User: The target is the type II toxin-antitoxin system HicA family toxin from Patescibacteria bacterium.

Target sequence: MPMLKAKDIIRVLKVFGFFEVRTKGSHIFFKHSDGRVTLVPRQGGEDIGRGLLRQILREIKITSEEFSKLL

Starting antibody Fv: VH: EVQLVQSGAEVKKPGESLKISCKGSGYNFLLYPMGWVRQMPGKGLEWMGVIFMVDSKARYSPSFQGQVTISADKSISTAYLQWSSLKASDTAMYYCARVDVDDESTPSHNYLDVWGKGTTVTVSS VL: QSVLTQPPSASGTPGQRVTISCSGSSSNIGVSGVYWYQQLPGTAPKLFIYRNNERPSGVPDRFSGSKSGTSASLAISGLRSEDEADYYCAAQDQSSGTTVFGTGTKVTVL

In silico complex, binder last:
């Protein structure tokens, strides 16, 4: 299985209407107009582990199936 | 090849409603939001807003919030721009444009990579 | 509401270099990439520069972009009659997640 990169998650977030609000240290803070928020590693080529991916998907209320359809 | 086909020119009177369309083809409609841009006669480009296909939610420029409705029908790959009551000042060219949610840059950017040919709307009594 | 400021016009003779400035703020150009669109008379805009200085396939390499601080510039070297058009810069506003266009510059080839 190929490793997911931070840029893959950033693309999905932006397709769902999240926008970058600010950078906080090594992470980018993303916000949706409905109040959902999440943090993603700043470097787009950084590998994303399954634990972090699960946390992000939970925060943005997207299933793994919905996420994979957008890759 | 990516194409955006907009509905034909409209001539309307003040107070009438209108819904114009933009049909996308040659790409996965779900993966690319659709933007709308106004250009009044002899004037510059104005960003009106964008619709995100995955949840059908629109985001508007403050200047256009409450003035228009942006919507989409994913089953036919079509985005819409709609007025409930047209004004003479709505006379303009209206473009749809596909949004690339670019993930290759730092910071990340969204830009309008493919444009429709535009729909002329004329509102006069 | 913020807009990006451009000179209303610029001109040159064939072969000259023309530059177009685009002035923004810390909430848009200062933190976001800049795009440039060419609009030939009677046609839809076309993306000419993205990510500050990159060109899509089919855009001549005599078009170049740059960004410094809260400002950006489009340069057209070796100016040709077919370059006569309106040019618009654009950027994302990070505070609202919306797009802001420049006021536009009409380039005339003398």
């Amino acid at each position: 299985m190929p490793m997911l990169k931070a840029k893959d998650i950033i693309r999905v977030l932006k397709v769902f209407g999240f926008f970058e609000v600010r950078t906080k240290g090594s992470h980018i803070f993303f916000k949706h107009s409905d109040g959902r928020v999440t943090l993603v590693p700043r470097q787009g080529g950084e590998d994303i582990g399954r634990g972090l991916l699960r946390q992000i998907l939970r925060e943005i209320k997207i299933t793994s199936e919905e996420f994979s359809k957008l890759l | 090849e990516v194409q955006l086909v907009q509905s034909g020119a409209e001539v309307k009177k003040p107070g009438e409603s209108l819904k114009i369309s933009c049909k996308g083809s040659g790409y996965n409609f779900l993966l690319y939001p659709m933007g709308w841009v106004r250009q009044m006669p002899g004037k510059g480009l104005e960003w009106m807003g964008v619709i995100f296909m995955v949840d059908s939610k629109a985001r508007y420029s403050p200047s256009f919030q409450g003035q228009v409705t942006i919507s989409a029908d994913k089953s036919i790959s079509t985005a819409y721009l709609q007025w409930s009551s047209l004004k003479a000042s709505d006379t303009a060219m209206y473009y749809c444009a596909r949004v690339d949610v670019d993930d290759e840059s730092t910071p990340s950017h969204n830009y309008l990579d493919v444009w429709g040919k535009g729909t002329t709307v004329t509102v006069s009594s | 509401q913020s807009v990006l400021t451009q000179p209303p016009s610029a001109s040159g003779t064939p072969g000259q270099r023309v530059t177009i400035s685009c002035s923004g703020s810390s909430s848009n150009i200062g933190v976001s990439g800049v795009y440039w669109y060419q609009q030939l008379p009677g046609t839809a805009p076309k993306l000419f520069i993205y990510r500050n200085n990159e060109r899509p396939s089919g855009v001549p390499d005599r078009f170049s972009g740059s960004k410094s601080g809260t400002s950006a510039s489009l340069a057209i070297s070796g100016l040709r009659s077919e370059d006569e058009a309106d040019y618009y810069c654009a950027a994302q506003d990070q505070s609202s997640g919306t797009t802001v266009f420049g006021t536009g510059t009409k380039v005339t080839v003398l």

All structures and binding effects discussed here are predicted rather than measured.

Numbering each chain sequentially, what does heavy L31Q + light Q94E do?

Advisor: It ranks worse than the start. Heavy Q31 keeps leucine's contact with target L70 and adds hydrogen bonds to the L70 and L71 backbone. Light E94 trades contact with target V21 for a bond to the R22 backbone. However, heavy D102 and S108 lose their bonds to target K14, which may outweigh those additions.

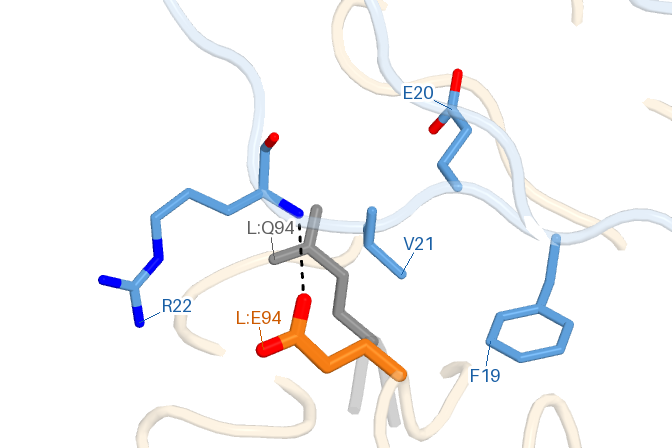
Light Q94E beside target E20, V21 and R22, with the old side chain gray, the new one orange and target residues blue. Dashes in these pictures mark polar contacts in a single prediction; a bond that most other predictions lack is treated as absent in the text.

User: What about heavy L31Y + light G97R?

Advisor: This is a far poorer predicted binder than the start. Originally, heavy L31 rests against target L70 and light G97 grazes target F19. Larger side chains may crowd these spots, but the complex is too uncertain to show that.

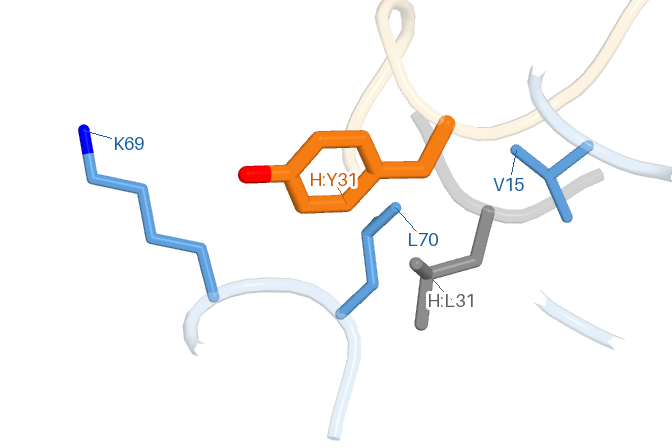
Heavy L31Y near target V15, K69 and L70.

User: And heavy L31I + heavy D103W?

Advisor: The predicted effect is strongly negative, so the start stays. The swaps reshape the side chain touching target L70 and remove the acid that forms a salt bridge with target R11. Without a reliable placement of the antibody, the cause remains open.

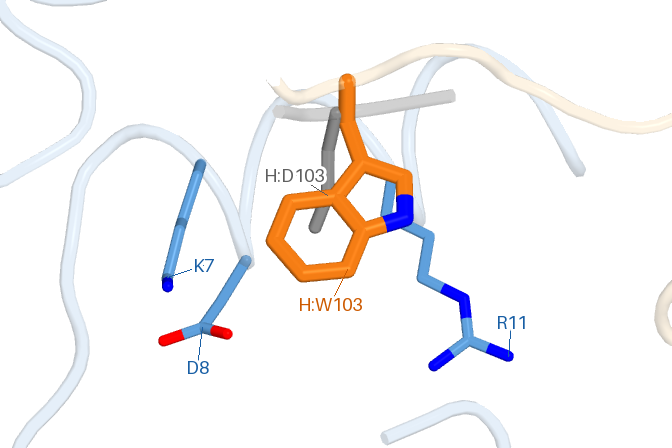
Heavy D103W with target K7, D8 and R11.

User: How does heavy D55S + light Q94W fare?

Advisor: It ranks worse than the start. Heavy S55, like the aspartate, only brushes target F16. Light W94 spreads from target V21 onto E20 and R22, but heavy V101 and D103 lose packing against target R11, and heavy D102 its bond to target K14. Gains in one loop may come at another's expense.

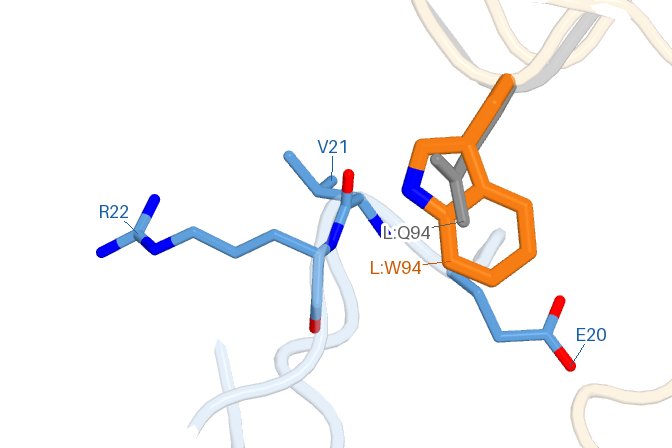
Light Q94W alongside target E20, V21 and R22.

User: What happens with heavy V54L + heavy D102E + heavy S108H?

Advisor: The design ranks far worse than the start. Beforehand, heavy V54 nestles against target V15, F16 and L70, while heavy D102 and S108 hydrogen-bond to target K14. Each replacement is larger and could disturb that fit, though no dependable structure emerges.

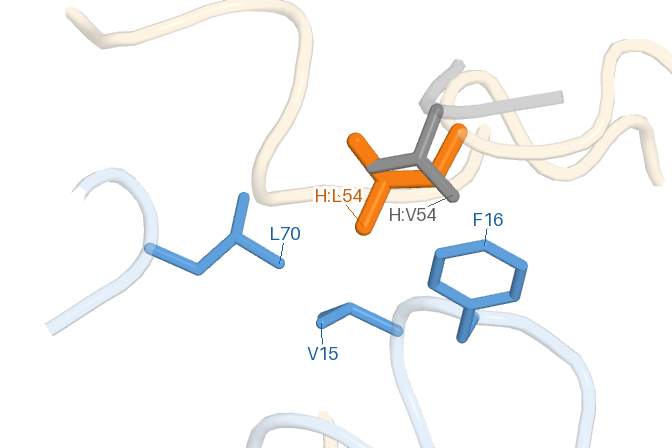
Heavy V54L at target V15, F16 and L70.

User: What does heavy D55R + heavy T106D do?

Advisor: The predicted effect is positive, making this the best design so far. Where aspartate only skimmed target F16, heavy R55 lies against it, bonds to the target K61 backbone and forms a salt bridge with target E66. Heavy D106 pairs with target R42, whereas threonine had no lasting partner. These complementary charges plausibly outweigh both the arginine's closeness to positive target R36 and the lost bridge between heavy D100 and target R11. Both swaps carry forward.

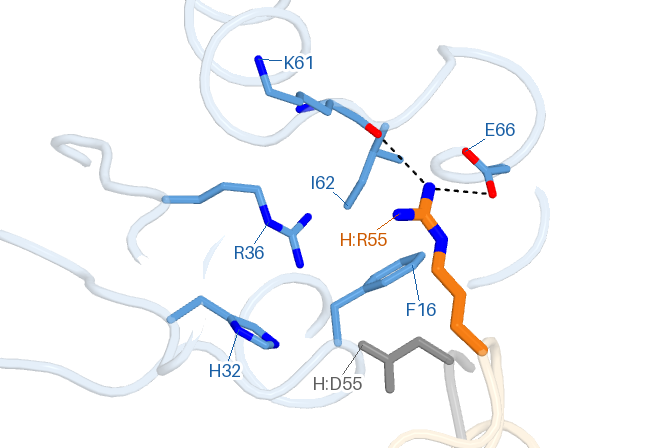
Heavy D55R among target F16, R36, K61 and E66.

User: From there, what about heavy D106P + light Q94R?

Advisor: It is a poorer predicted binder. Heavy P106 still touches target R42 but cannot pair with its charge, and heavy V101 and E104 lose backbone bonds to target K14. Light R94 extends the contact with target E20 and V21 to R22, apparently without compensating.

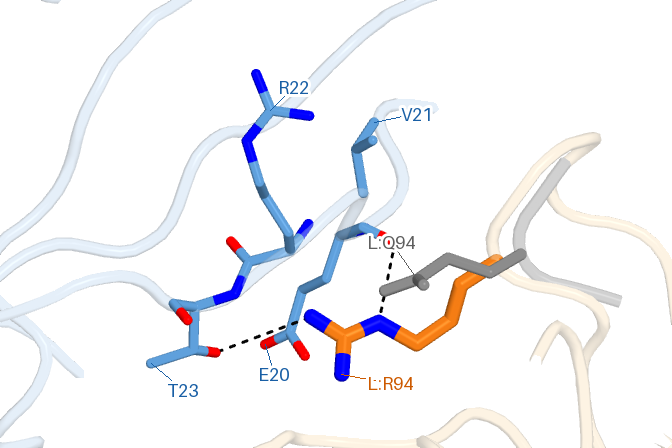
Light Q94R next to target E20, V21 and R22.

User: And heavy F52I + heavy R55G?

Advisor: This ranks far worse than the best design so far. The swaps remove an aromatic ring lying against target F16 and G17, along with the arginine reaching target E66. Stripping that patch is a plausible cause, but the new arrangement cannot be modelled with confidence.

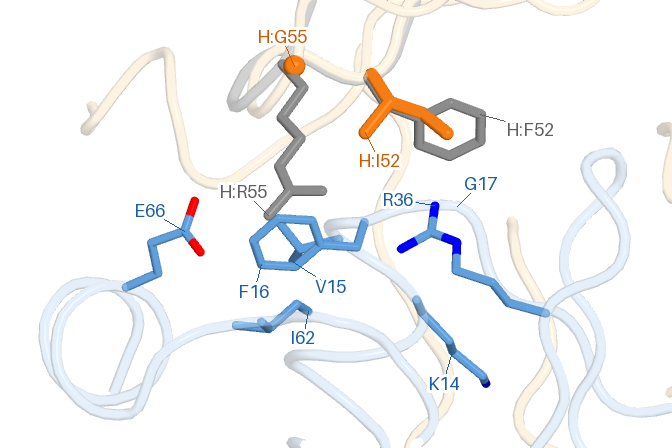
Heavy F52I + heavy R55G overlaid on the earlier design's pose, near target F16, G17 and E66.

User: How about heavy V54F + heavy R55I + heavy S105H?

Advisor: The predicted effect is negative. Heavy F54 adds target V15 to valine's contacts, but heavy I55 keeps only target F16, giving up the polar links to K61 and E66. Heavy H105 loses serine's contacts with target I10 and E20. The antibody also shifts, making blame hard to assign.

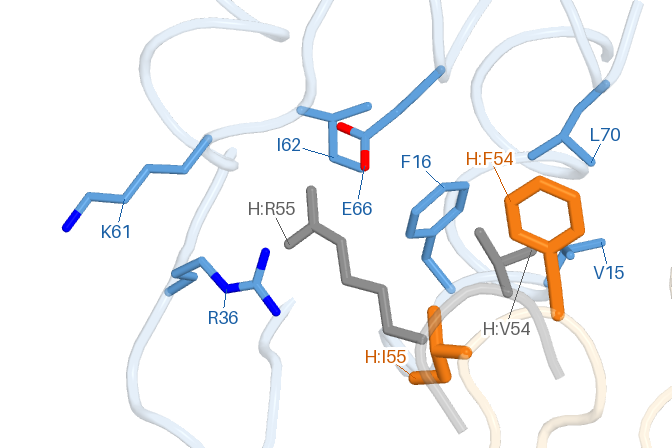
Heavy V54F + heavy R55I with target V15, F16, E66 and L70.

User: What comes of heavy V101P + heavy S108K?

Advisor: The pair ranks worse than the best design so far. Heavy P101 touches target R11 and K14 but loses valine's backbone bond to K14, a link heavy E104 also loses. Heavy K108 hydrogen-bonds to target E20, as serine did, but uses its backbone and forms no salt bridge. The looser hold on target K14 may matter more than heavy D100 regaining its bridge to target R11.

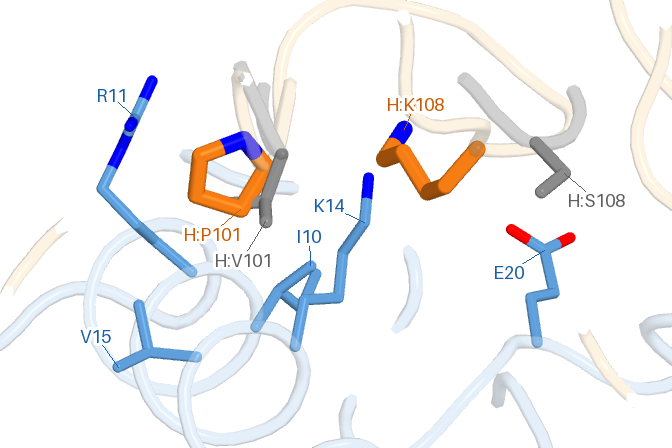
Heavy V101P + heavy S108K around target R11, K14 and E20.

User: What about heavy D106L + light G97P?

Advisor: This is a far poorer predicted binder. Heavy L106 replaces the salt bridge to target R42 with packing against I28 and R42, and light P97 meets target F19 more fully than glycine. Heavy V101 and D102 also lose backbone bonds to target K14. Added nonpolar contact seems a poor substitute for these polar links.

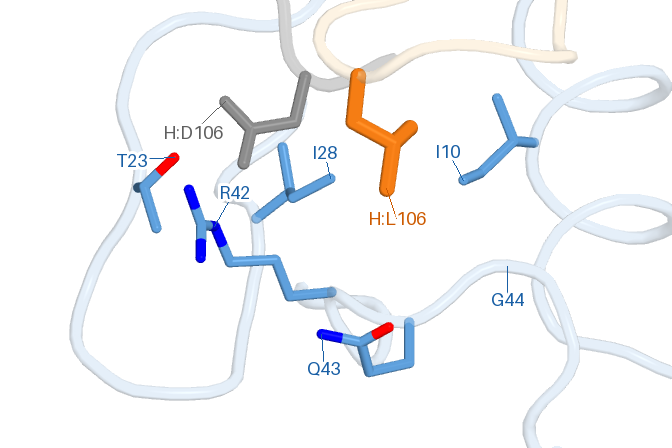
Heavy D106L near target I28 and R42.

User: How does heavy N28R + light Q94R + light S96N do?

Advisor: It ranks better and becomes the best design so far, with all its swaps retained. Heavy R28 reaches the backbone of target K69 and L71, where the shorter asparagine had no consistent contact. Light R94 stays against target E20 and V21 but drops glutamine's bond to the V21 backbone, while light N96, like serine, hardly meets target F19. The contacts suggest heavy R28 contributes, though no design isolates it.

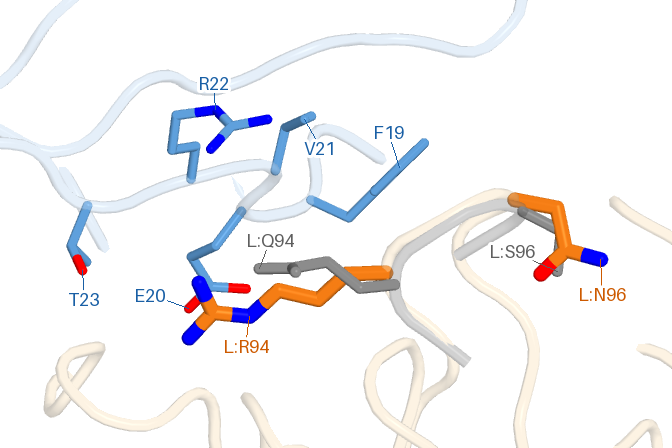
Light Q94R + light S96N beside target F19, E20 and V21.

User: And heavy V54P + heavy D103P?

Advisor: The result is a better predicted binder, and both swaps carry forward. Heavy P54 adds target V15 while keeping F16 and L70, and heavy F52 now reaches target V15 too. Heavy P103 extends from target K7 to I10 and R11. Proline's compact ring may fit these helical surfaces and stiffen the loops, offsetting contacts lost by heavy E104 and S105.

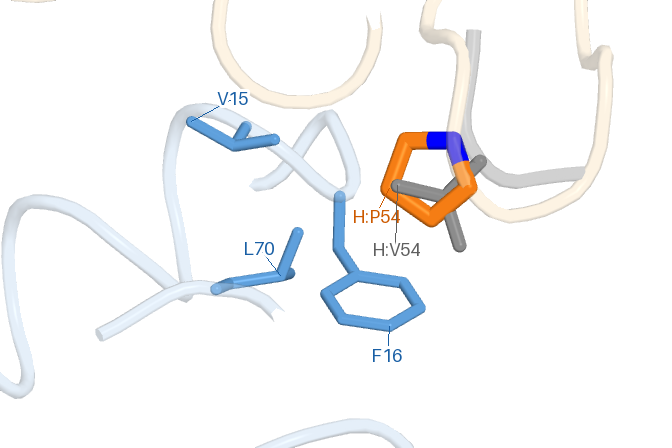
Heavy V54P facing target V15, F16 and L70.

User: What does heavy F52Y + heavy P54V + heavy R55I do?

Advisor: Its predicted effect is negative. Heavy Y52 keeps target G17 but loses V15 and F16, while heavy V54 touches the same residues as proline. Heavy I55 retains target F16 but cannot reproduce arginine's bonds to K61 and E66. Both lost packing and lost charge pairing may contribute.

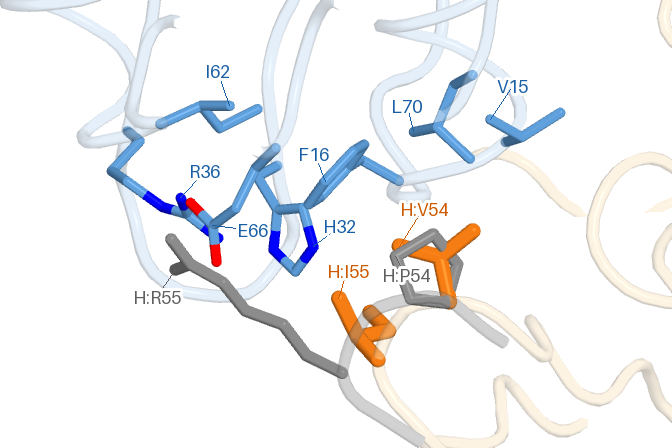
Heavy P54V + heavy R55I amid target V15, F16, E66 and L70.

User: What about heavy R59M + heavy S108R?

Advisor: It ranks about the same, so neither swap is kept. Heavy M59 gives up arginine's bond to the target G17 backbone and its contact with target F19. Heavy R108 turns serine's hydrogen bond with target E20 into a salt bridge and touches target I28. The gain and loss may cancel.

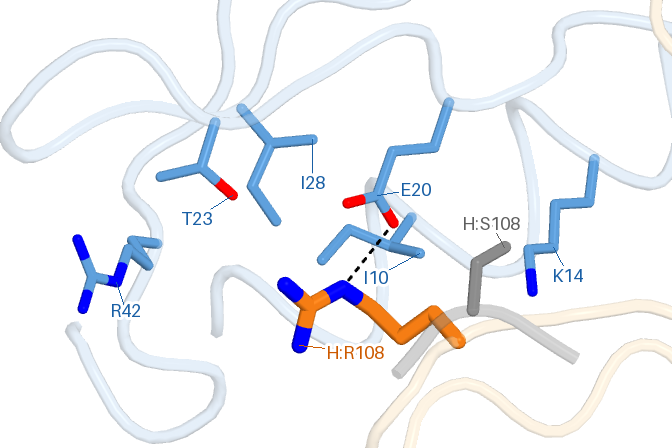
Heavy S108R with target K14, E20 and I28.

User: Which design is best overall?

Advisor: The one carrying heavy N28R + V54P + D55R + D103P + T106D and light Q94R + S96N. It ranks far better than the start, and its interface is confidently predicted.

Final sequence: VH: EVQLVQSGAEVKKPGESLKISCKGSGYRFLLYPMGWVRQMPGKGLEWMGVIFMPRSKARYSPSFQGQVTISADKSISTAYLQWSSLKASDTAMYYCARVDVDPESDPSHNYLDVWGKGTTVTVSS VL: QSVLTQPPSASGTPGQRVTISCSGSSSNIGVSGVYWYQQLPGTAPKLFIYRNNERPSGVPDRFSGSKSGTSASLAISGLRSEDEADYYCAAQDRSNGTTVFGTGTKVTVL

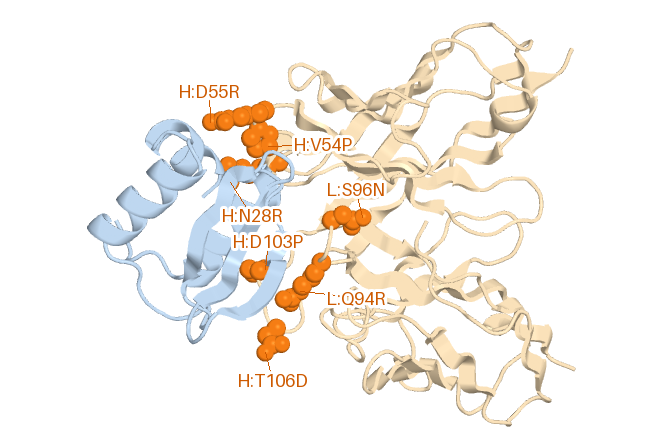
The whole final complex, with the target pale blue, the binder pale orange and side chains that differ from the start as orange spheres.

User: What does this target want from a binder?

Advisor: The predictions favor nonpolar contact bordered by well-placed charges, although swaps always come in groups, so individual roles are inferred.

Target V15, F16 and L70 suit leucines at heavy 30 and 31, phenylalanine at heavy 52 and compact proline at heavy 54. Another proline at heavy 103 covers target K7, I10 and R11. Around these, the favored design has arginine at heavy 55 for target E66, aspartate at heavy 106 for target R42, and long hydrogen-bond donors, here arginines, at heavy 28 and 59 for the target backbone. Light 94 is less settled, since arginine appears in both better and poorer designs.

The predictions also favor preserving the hydrogen bonds to target K14 from heavy N110 and the backbone of heavy D102 and H109. They argue against removing the charges at heavy 55 and 106, and against adding bulk that gains local contact while loosening the heavy chain's hold on target K14.